A leucine on a helix near the end of the target's chain sat in the middle of this binding site, with a glutamate beside it and a strand from the start of the chain close by. The target was a glucosamine-6-phosphate deaminase from Mycoplasmatota, and the binder was a nanobody. Every structure and every effect on binding described here was computed, and none was measured.

Target sequence: MNKLLIVKELSFDNNLKVKIFKNKKDASLFLASFLVSLLEKSPQFNLGLATGDSPLDLYSFFAQKAKEKNLVLSKIQTFNLDEYLNLDETSKKSYRYFMNENLFSKVGIDKSQTHFPLENNYDSYDELIDKKGGIDFQLLGIGTNGHIGFNEPGTPLESKTSIVDLAQSTIDSNAKFFANKDLVPRQAYSMGLSTILKAKEIALIAFGSSKCDPIKKLLKLKDFDTSLPASALLKHNKVTLYLDLEAACDLL

Starting nanobody: QVQLVESGGGLVQAGASLRLSCAASGSTLNTPYTLFGWYRQAPGKQRELVAAILGRRDDTNYADSVKGRFTISRDRAKNMVYLQMNSLKPEDTAVYYCNFFSVHNGEEQESWGQGTQVTVSS

Predicted starting complex, target first:
């Protein structure tokens, strides 16, 4: 790992660690190198994965480095945070399609190694994760309203994987991936907050000025606040935030 | 369009000190998202970051190879960035470049100086 990519590093009294980078690419390169190093040491590894714009560079750099190192991925398991309700897995708008296009097919992760919360399993998804040995490393994004996964403001800390309603701000933010706003699904299957907190290590990535406010609020809190779902992370003992300069606005 | 002009390089003996200067001119030099850096490039090697100074608080970061020996600083009134180099070693021989980086609403701006040669003889 090249620690020179880190522009500023902080540890907070609320147990959060923060690494600040020039931009999304530098943060993604650092984190990709870190993940490769973890998988070289422990080929049997359970990854919690996210979708959206934030992890794209991470997945691209990871795929490149995995190929360069001839990394063996046949024994890893992946667990995605969420998936839209009532969307065929072959739809170009599904999160399974997103993961296939941006990671799984590029590194040869077989479908049998991959898990999504879906209609046929969401009520037992947490048990499946436990039976597979728990999540070793959970990747998270953050919404402009502070959601993680699709755990919207108001979600209780003890929530398990369930069907959730999306906030209007989340629907508005996701509209860029659809032909128009009316086509954005209004419900999803999502890991709960308690599901996420069971991971052994958590990395939250946040990039761009729209993330300034939720990150600022998170860093000022001392305990969980239901109005900011990401504050559940204050209950965890191994969380690192990976930020670009604009997302880290209050720390500069 | 930030412009950067370096000066202060030269030939010195091992153990000596040098101070590099970087004069910055242009708009938007003093935002919280402004990063100045010193990079160096030895013959046949890739350019590497040596030291960086960030934002309004002048937070600094250093390569392990120079930590404790080099100090980056700013004079905001003069728009100058300095690299104080103490206890110089032959391994520090390189062309040193000043760098400016900034971002606004996802739009990145970056500028490089022309470089100044530092040669450390044994």
């Amino acid at each position: 790992m090249n620690k020179l990519l880190i522009v500023k590093e902080l540890s907070f009294d609320n147990n959060l660690k923060v690494k600040i980078f020039k931009n999304k690419k530098d943060a993604s390169l650092f984190l990709a190198s870190f993940l490769v190093s973890l998988l070289e040491k422990s080929p049997q590894f359970n990854l919690g994965l996210a979708t959206g714009d934030s992890p794209l560079d991470l997945y691209s750099f990871f795929a490149q480095k995995a190929k360069e190192k001839n990394l063996v991925l046949s024994k890893i398991q992946t667990f995605n945070l969420d998936e839209y309700l009532n969307l065929d897995e072959t739809s170009k708008k599904s999160y399974r399609y997103f993961m296939n296009e941006n990671l799984f097919s590029k590194v040869g992760i077989d479908k049998s190694q991959t898990h999504f919360p879906l209609e046929n399993n969401y009520d037992s998804y947490d048990e499946l994760i436990d039976k597979k040995g728990g999540i070793d490393f959970q990747l998270l994004g953050i919404g402009t309203n502070g959601h993680i996964g699709f755990n919207e403001p108001g979600t209780p800390l003890e929530s398990k994987t369930s069907i959730v309603d999306l906030a209007q701000s989340t629907i508005d933010s996701n509209a860029k991936f659809f032909a128009n706003k009316d086509l954005v699904p209004r419900q999803a299957y999502s890991m709960g907050l308690s599901t996420i907190l069971k991971a052994k290590e958590i990395a939250l990535i946040a990039f761009g000025s729209s993330k300034c406010d939720p990150i600022k609020k998170l860093l000022k809190l001392k305990d969980f606040d239901t109005s900011l779902p990401a504050s559940a992370l204050l209950k965890h003992n191994k969380v690192t935030l990976y930020l670009d300069l604009e997302a880290a606005c209050d720390l500069l | 369009q930030v412009q950067l002009v370096e000066s202060g390089g030269g030939l010195v003996q091992a153990g000596a000190s040098l101070r590099l200067s970087c004069a910055a001119s242009g708009s938007t030099l003093n935002t919280p998202y402004t990063l100045f850096g010193w990079y160096r490039q030895a013959p046949g090697k890739q350019r590497e970051l040596v030291a960086a100074i960030l934002g309004r608080r002048d937070d600094t970061n250093y390569a392990d190879s120079v930590k404790g020996r080099f100090t980056i600083s700013r004079d905001r009134a003069k728009n100058m960035v300095y690299l104080q180099m103490n206890s110089l070693k032959p391994e520090d021989t390189a062309v040193y470049y000043c760098n400016f980086f900034s971002v606004h609403n996802g739009e990145e701006q970056e500028s490089w100086g022309q470089g100044t040669q530092v040669t450390v003889s044994s």

Residues are numbered sequentially along each chain, without an antibody numbering scheme. That central leucine was the target's Leu245, covered by the binder's Tyr33 (CDR1), Leu54 (CDR2), and Phe101 and Val103 (CDR3). CDR2 also reached the target's Val7 and Lys8 on the strand and Leu252 at the end of the chain, while CDR3 met the target's Lys22, Asn23 and Glu246. Each step made one substitution in the baseline, the best design up to that point.

The first step, Pro32Ala in CDR1, made the nanobody less likely to bind, by the model. The proline had only grazed the target's Leu252, and alanine made no lasting contact. The binder's Tyr33 and Leu54 both lost their hold on the target's Leu245, although its Glu48 gained contact with the target's Leu4. Proline restricts the backbone, so it may have served mainly to position the neighbouring tyrosine.

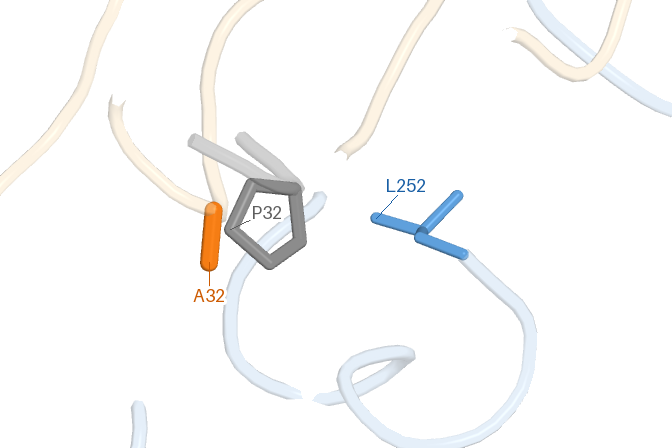
Pro32Ala near the target's Leu252, with the old side chain in gray, the new one in orange and target residues in blue. Only one of the repeated predictions is pictured each time, with dashes for its possible hydrogen bonds; the description keeps to bonds found in a majority of the models.

With Arg56Val in CDR2, predicted binding became far less likely. The arginine had just brushed the target's Leu252, yet the valine variant could not be placed on the target with confidence. So light a contact did not explain so large a loss.

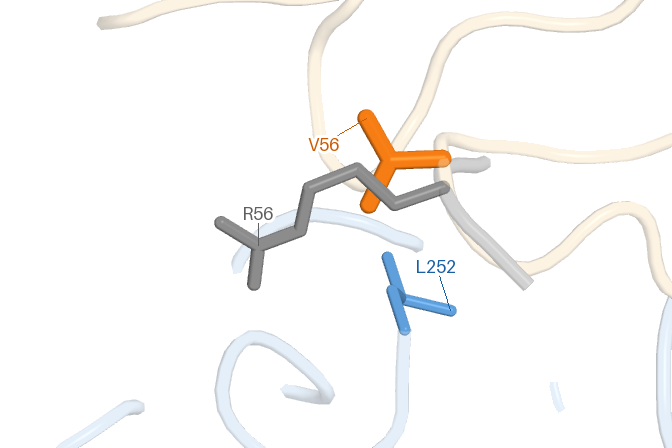
Arg56Val near the target's Leu252, with the variant laid onto the earlier design's pose.

Val103Lys in CDR3 lowered the modelled chance of binding. Valine had rested against the target's Leu245 and Glu246. Lysine kept the contact with Glu246 and formed a salt bridge with the target's Asp244, but it left Leu245. An exposed ion pair competes with water, and this one apparently could not repay the loss of nonpolar packing.

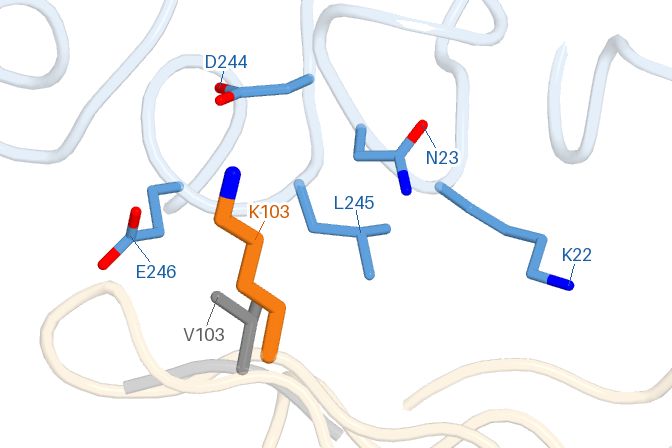
Val103Lys with the target's Lys22, Asn23, Asp244, Leu245 and Glu246.

The model judged Leu35Phe, in CDR1, much less likely to bind. Phenylalanine touched the same target residues as leucine, Val7 and Lys22, but the contacts around it changed. The binder's Tyr33 came away from the target's Leu252, Leu54 from Leu245, and Asp59 stopped packing against Lys8. New contacts, from the binder's Glu48 to Leu4, Asp59 to Leu252 and the Thr60 backbone to Lys8, did not compensate. The larger ring probably pushed its neighbours out of place.

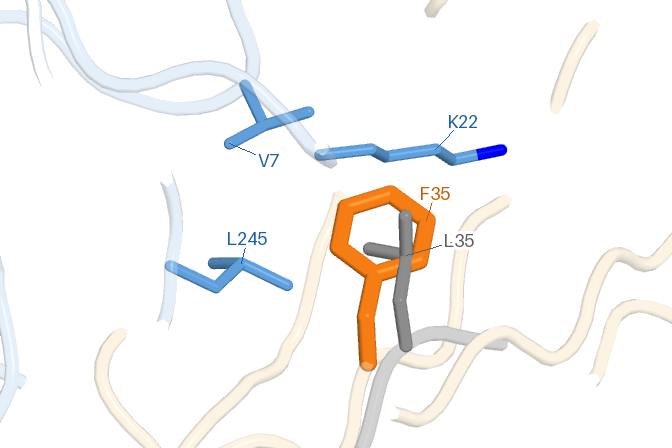
Leu35Phe with the target's Val7, Lys22 and Leu245.

Glu108Ser in CDR3 gave a design less likely to bind in the model. Glutamate had lain against the target's Asn23 and hydrogen-bonded to it, whereas serine made no steady contact. Serine can form hydrogen bonds too, but it was presumably too short to reach.

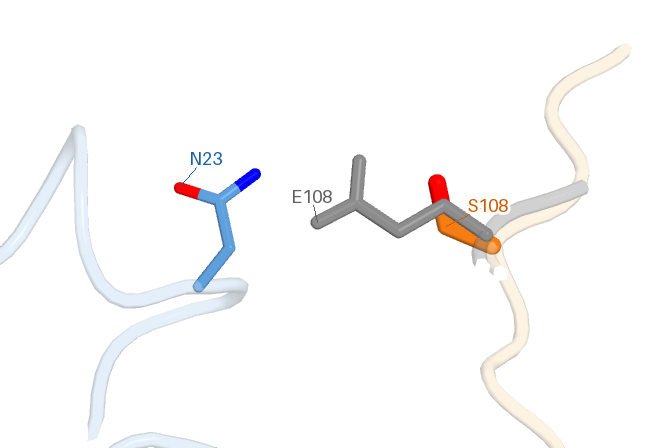
Glu108Ser beside the target's Asn23.

After Asn105Ser, also in CDR3, the computed likelihood of binding fell sharply. Asparagine had used its backbone to hydrogen-bond to the target's Glu246, and the serine variant had no reliable pose. Serine has the same backbone atoms, so the asparagine side chain may have helped hold the loop in the shape that presented them.

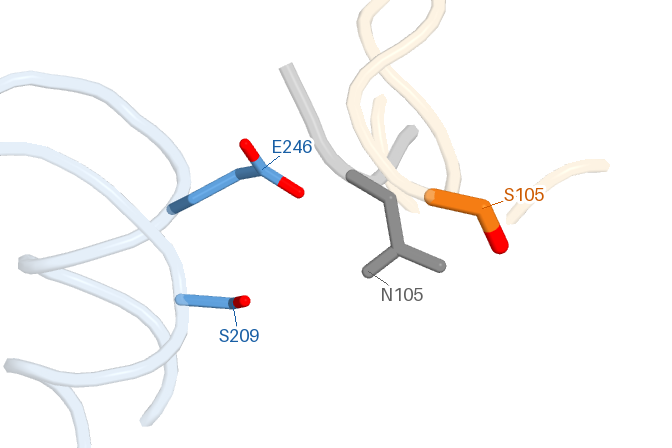
Asn105Ser with the target's Ser209 and Glu246, the variant laid onto the earlier design's pose.

Arg57Trp in CDR2 made the nanobody more likely to bind, by the model. Arginine had packed against the target's Leu252, but it had also put a positive charge near the target's Lys8. Tryptophan was uncharged and only skimmed Leu252. Since the design improved with less contact at this position, relief of charge repulsion was a likelier cause than packing by the ring. Trp57 was carried forward into the new baseline.

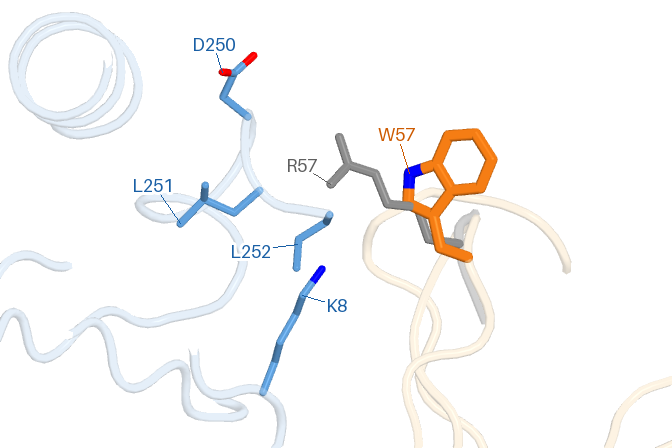
Arg57Trp with the target's Lys8, Asp250, Leu251 and Leu252.

Against that baseline, Val103Asn was predicted to be far less likely to bind. Valine's packing on the target's Leu245 and Glu246 gave way to an uncertain pose. Asparagine is close to valine in size but polar, and an amide gains little from lying against a leucine. Together with the lysine result, this suggested a need for a nonpolar side chain here.

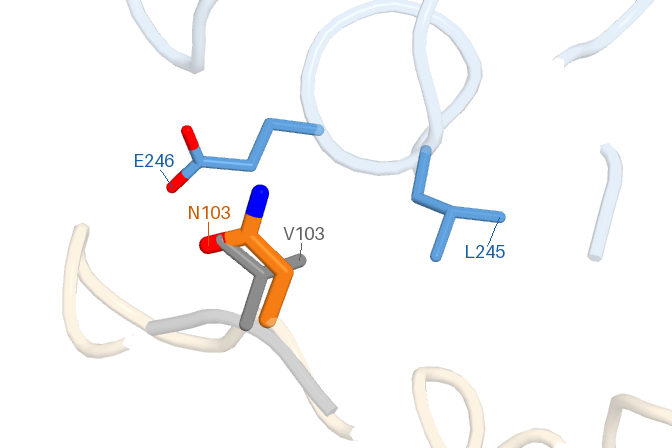
Val103Asn with the target's Leu245 and Glu246.

Phe101Gln in CDR3 also cut the modelled likelihood of binding steeply. The phenylalanine ring had touched both Lys22 and Leu245 of the target, spanning the two ends of its chain. With glutamine, no dependable complex emerged. A flexible, polar side chain was probably a poor replacement for a broad surface suited to leucine and to the hydrocarbon stem of lysine.

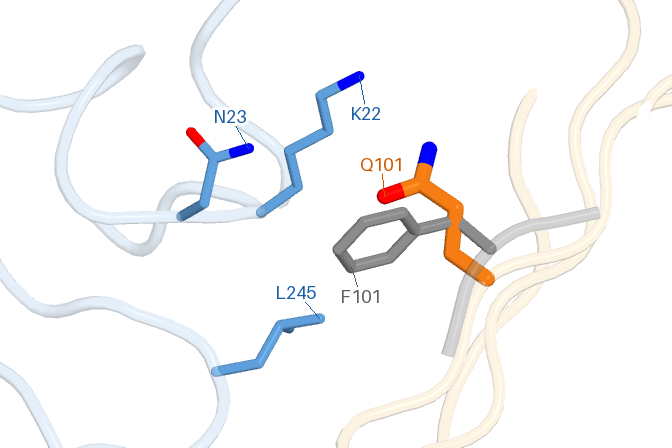
Phe101Gln with the target's Lys22, Asn23 and Leu245.

Asn105Phe left the design much less likely to bind, according to the model. The backbone hydrogen bond to the target's Glu246 survived, but the nanobody shifted on the target, so keeping that bond was not enough. With both a smaller and a larger residue faring badly, asparagine seemed to suit the local shape of the loop, though the contacts did not show how.

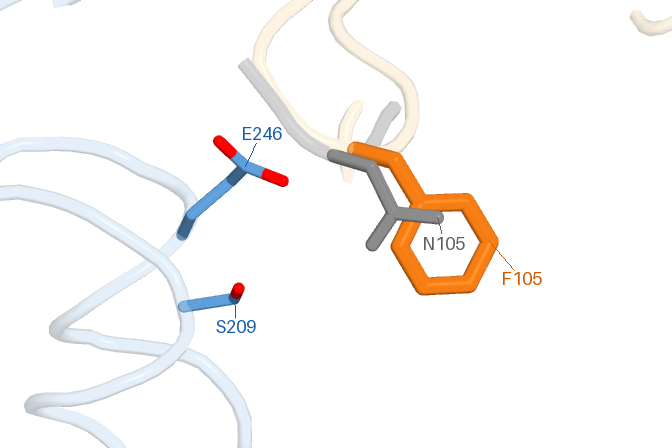
Asn105Phe with the target's Ser209 and Glu246.

For Asn61Asp in CDR2, the prediction was a much lower chance of binding. Asparagine had hydrogen-bonded to the backbone of the target's Ile6. Aspartate held no steady contact, and the nanobody took a different pose. The two residues have nearly the same shape, which pointed to the added negative charge, costly to shield from water, as a possible cause.

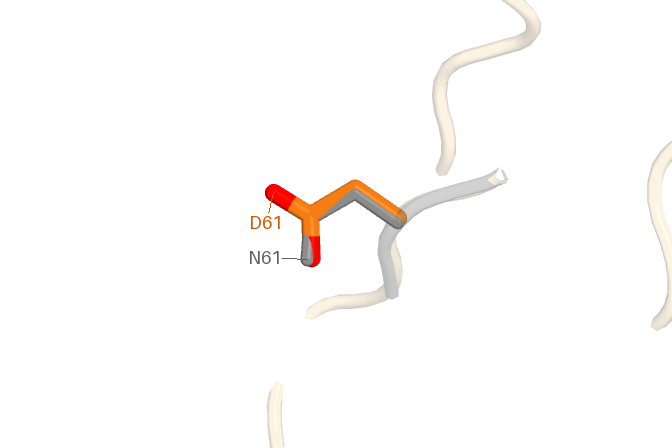
Asn61Asp, with the old binder laid onto the new pose and no target residue close enough to be drawn.

Arg56His was another substitution that the model found far less likely to bind. In this baseline, Arg56 packed against the target's Leu252. Histidine instead lay against the target's Tyr97, outside the original site, in a different pose. That new contact was better read as a sign that the original fit had been lost than as a gain.

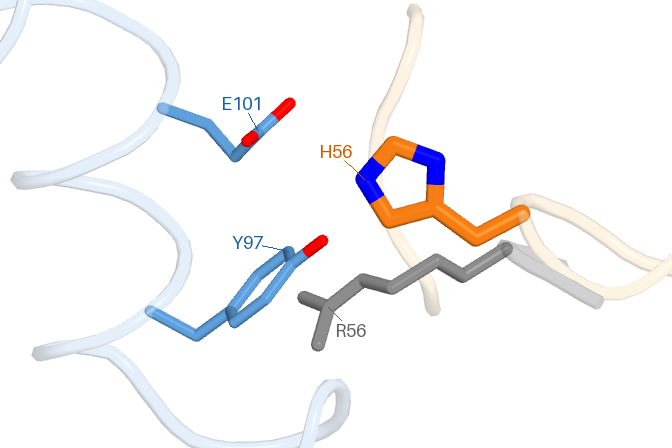
Arg56His with the target's Tyr97 and Glu101, the old binder laid onto the new pose.

Asn61Leu raised the predicted likelihood of binding. Leucine gave up the hydrogen bond to the target's Ile6 backbone and packed against the target's Val7, while the binder's framework residue Ala63 lost contact with the target's Leu4. The hydrogen bond was therefore dispensable, and its loss alone could not explain the aspartate result. A nonpolar contact with Val7 would account for the order of leucine, then asparagine, then aspartate. Leu61 joined Trp57 in the baseline.

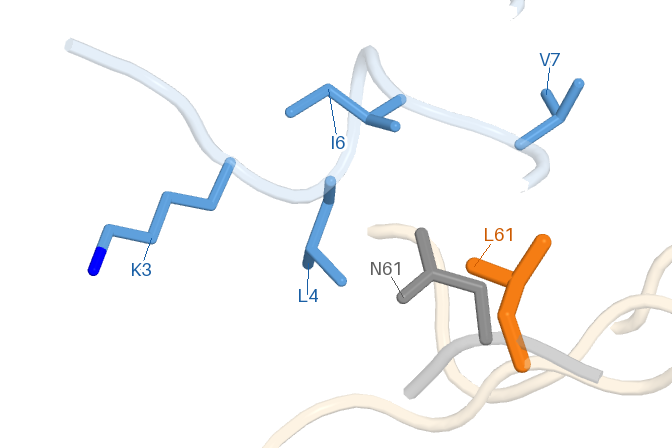
Asn61Leu with the target's Lys3, Leu4, Ile6 and Val7.

Made in this updated design, Arg56Leu was less likely to bind, by the model. Arginine by now both packed against the target's Leu252 and hydrogen-bonded to its backbone. Leucine, in a different pose, touched the target's Tyr97 and Glu101. Valine, histidine and leucine all lack arginine's reach and its guanidinium group, which may have been needed to engage the end of the target's chain.

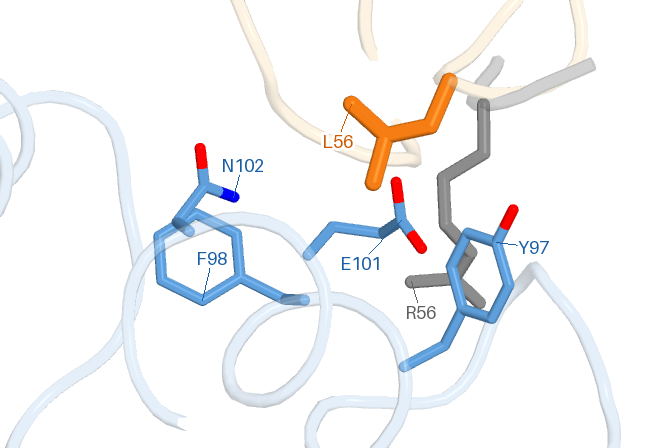
Arg56Leu with the target's Tyr97, Phe98, Glu101 and Asn102, the old binder laid onto the new pose.

The modelled chance of binding dropped with Leu54Ile in CDR2. Leucine had reached the target's Val7, Leu245 and Leu252, but isoleucine kept only Val7. The two are isomers of similar hydrophobicity, so shape was the probable cause: isoleucine branches nearer the backbone and puts less bulk at its tip.

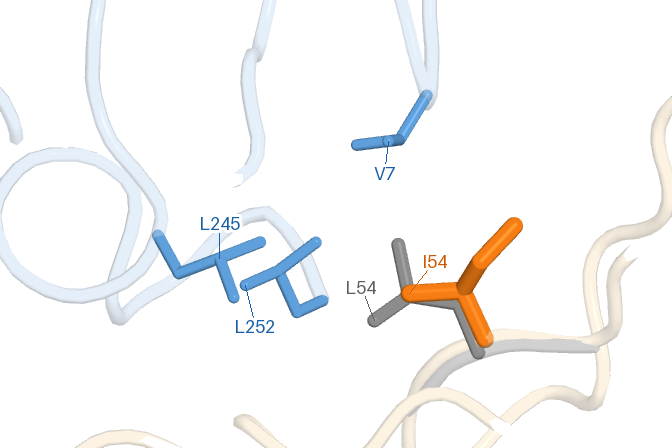
Leu54Ile with the target's Val7, Leu245 and Leu252.

Phe101Leu made binding far less likely in the model. Phenylalanine had lain across the target's Lys22 and Leu245, and the leucine variant, like the glutamine one, had no trustworthy pose. Being nonpolar was evidently not sufficient, and the position seemed to need the size or flatness of the ring.

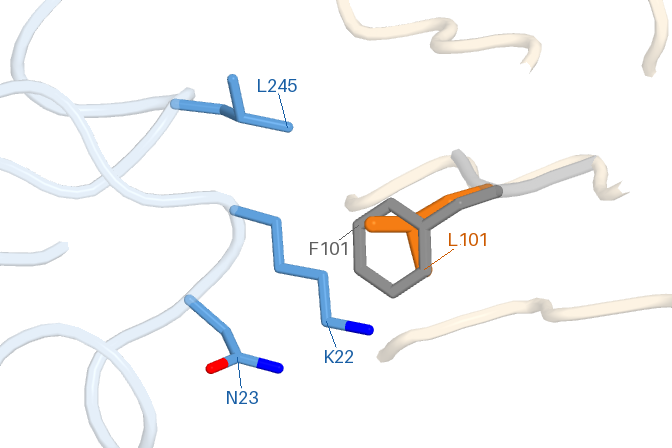
Phe101Leu with the target's Lys22, Asn23 and Leu245.

With Asp59Pro in CDR2, the nanobody was much less likely to bind, as predicted. Aspartate had packed against the target's Lys8 and formed a salt bridge with it, whereas proline hardly reached it. The binder's Trp57 settled against the target's Leu252, but Leu54 lost contact with Leu245. Both the missing charge and proline's constraint on the backbone could have contributed, and this step could not separate them.

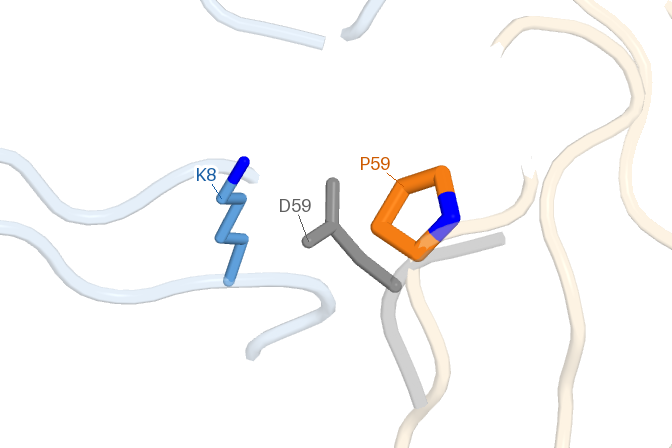
Asp59Pro beside the target's Lys8.

The best design overall carried Arg57Trp and Asn61Leu. By the model it was far more likely to bind than the starting nanobody, and its interface was predicted with confidence.

Final nanobody: QVQLVESGGGLVQAGASLRLSCAASGSTLNTPYTLFGWYRQAPGKQRELVAAILGRWDDTLYADSVKGRFTISRDRAKNMVYLQMNSLKPEDTAVYYCNFFSVHNGEEQESWGQGTQVTVSS

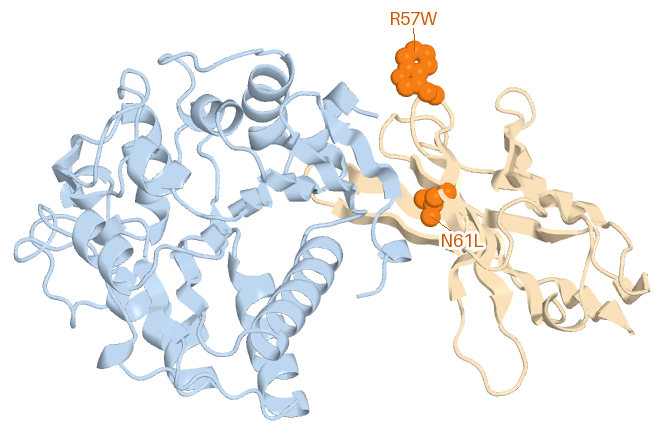
The final complex, with the target in pale blue, the binder in pale orange and the substituted side chains, Trp57 and Leu61, as orange spheres.

The predictions favored closely fitted nonpolar cover over the target's Leu245 and Val7. On the binder, that meant an aromatic ring at position 101, a compact nonpolar residue at 103, and leucines at 35, 54 and 61. Tyr33, which was never varied, lay across the target's Leu245, Glu246, Cys249 and Leu252, probably supported by the binder's Pro32. Around this core, the model preferred the binder's Asp59 opposite Lys8, Glu108 reaching Asn23, Arg56 at Leu252, and Asn105 in the loop whose backbone bound Glu246. The binder's Glu110 also paired with Lys22, though it went untested.

The predictions weighed against a positive charge at binder position 57 near the target's Lys8, a negative charge at 61, polar residues over Leu245, extra bulk at 35 and proline at 59. Even conservative substitutions were costly in the core, and new contacts did not make up for losing hold of the target's Leu245.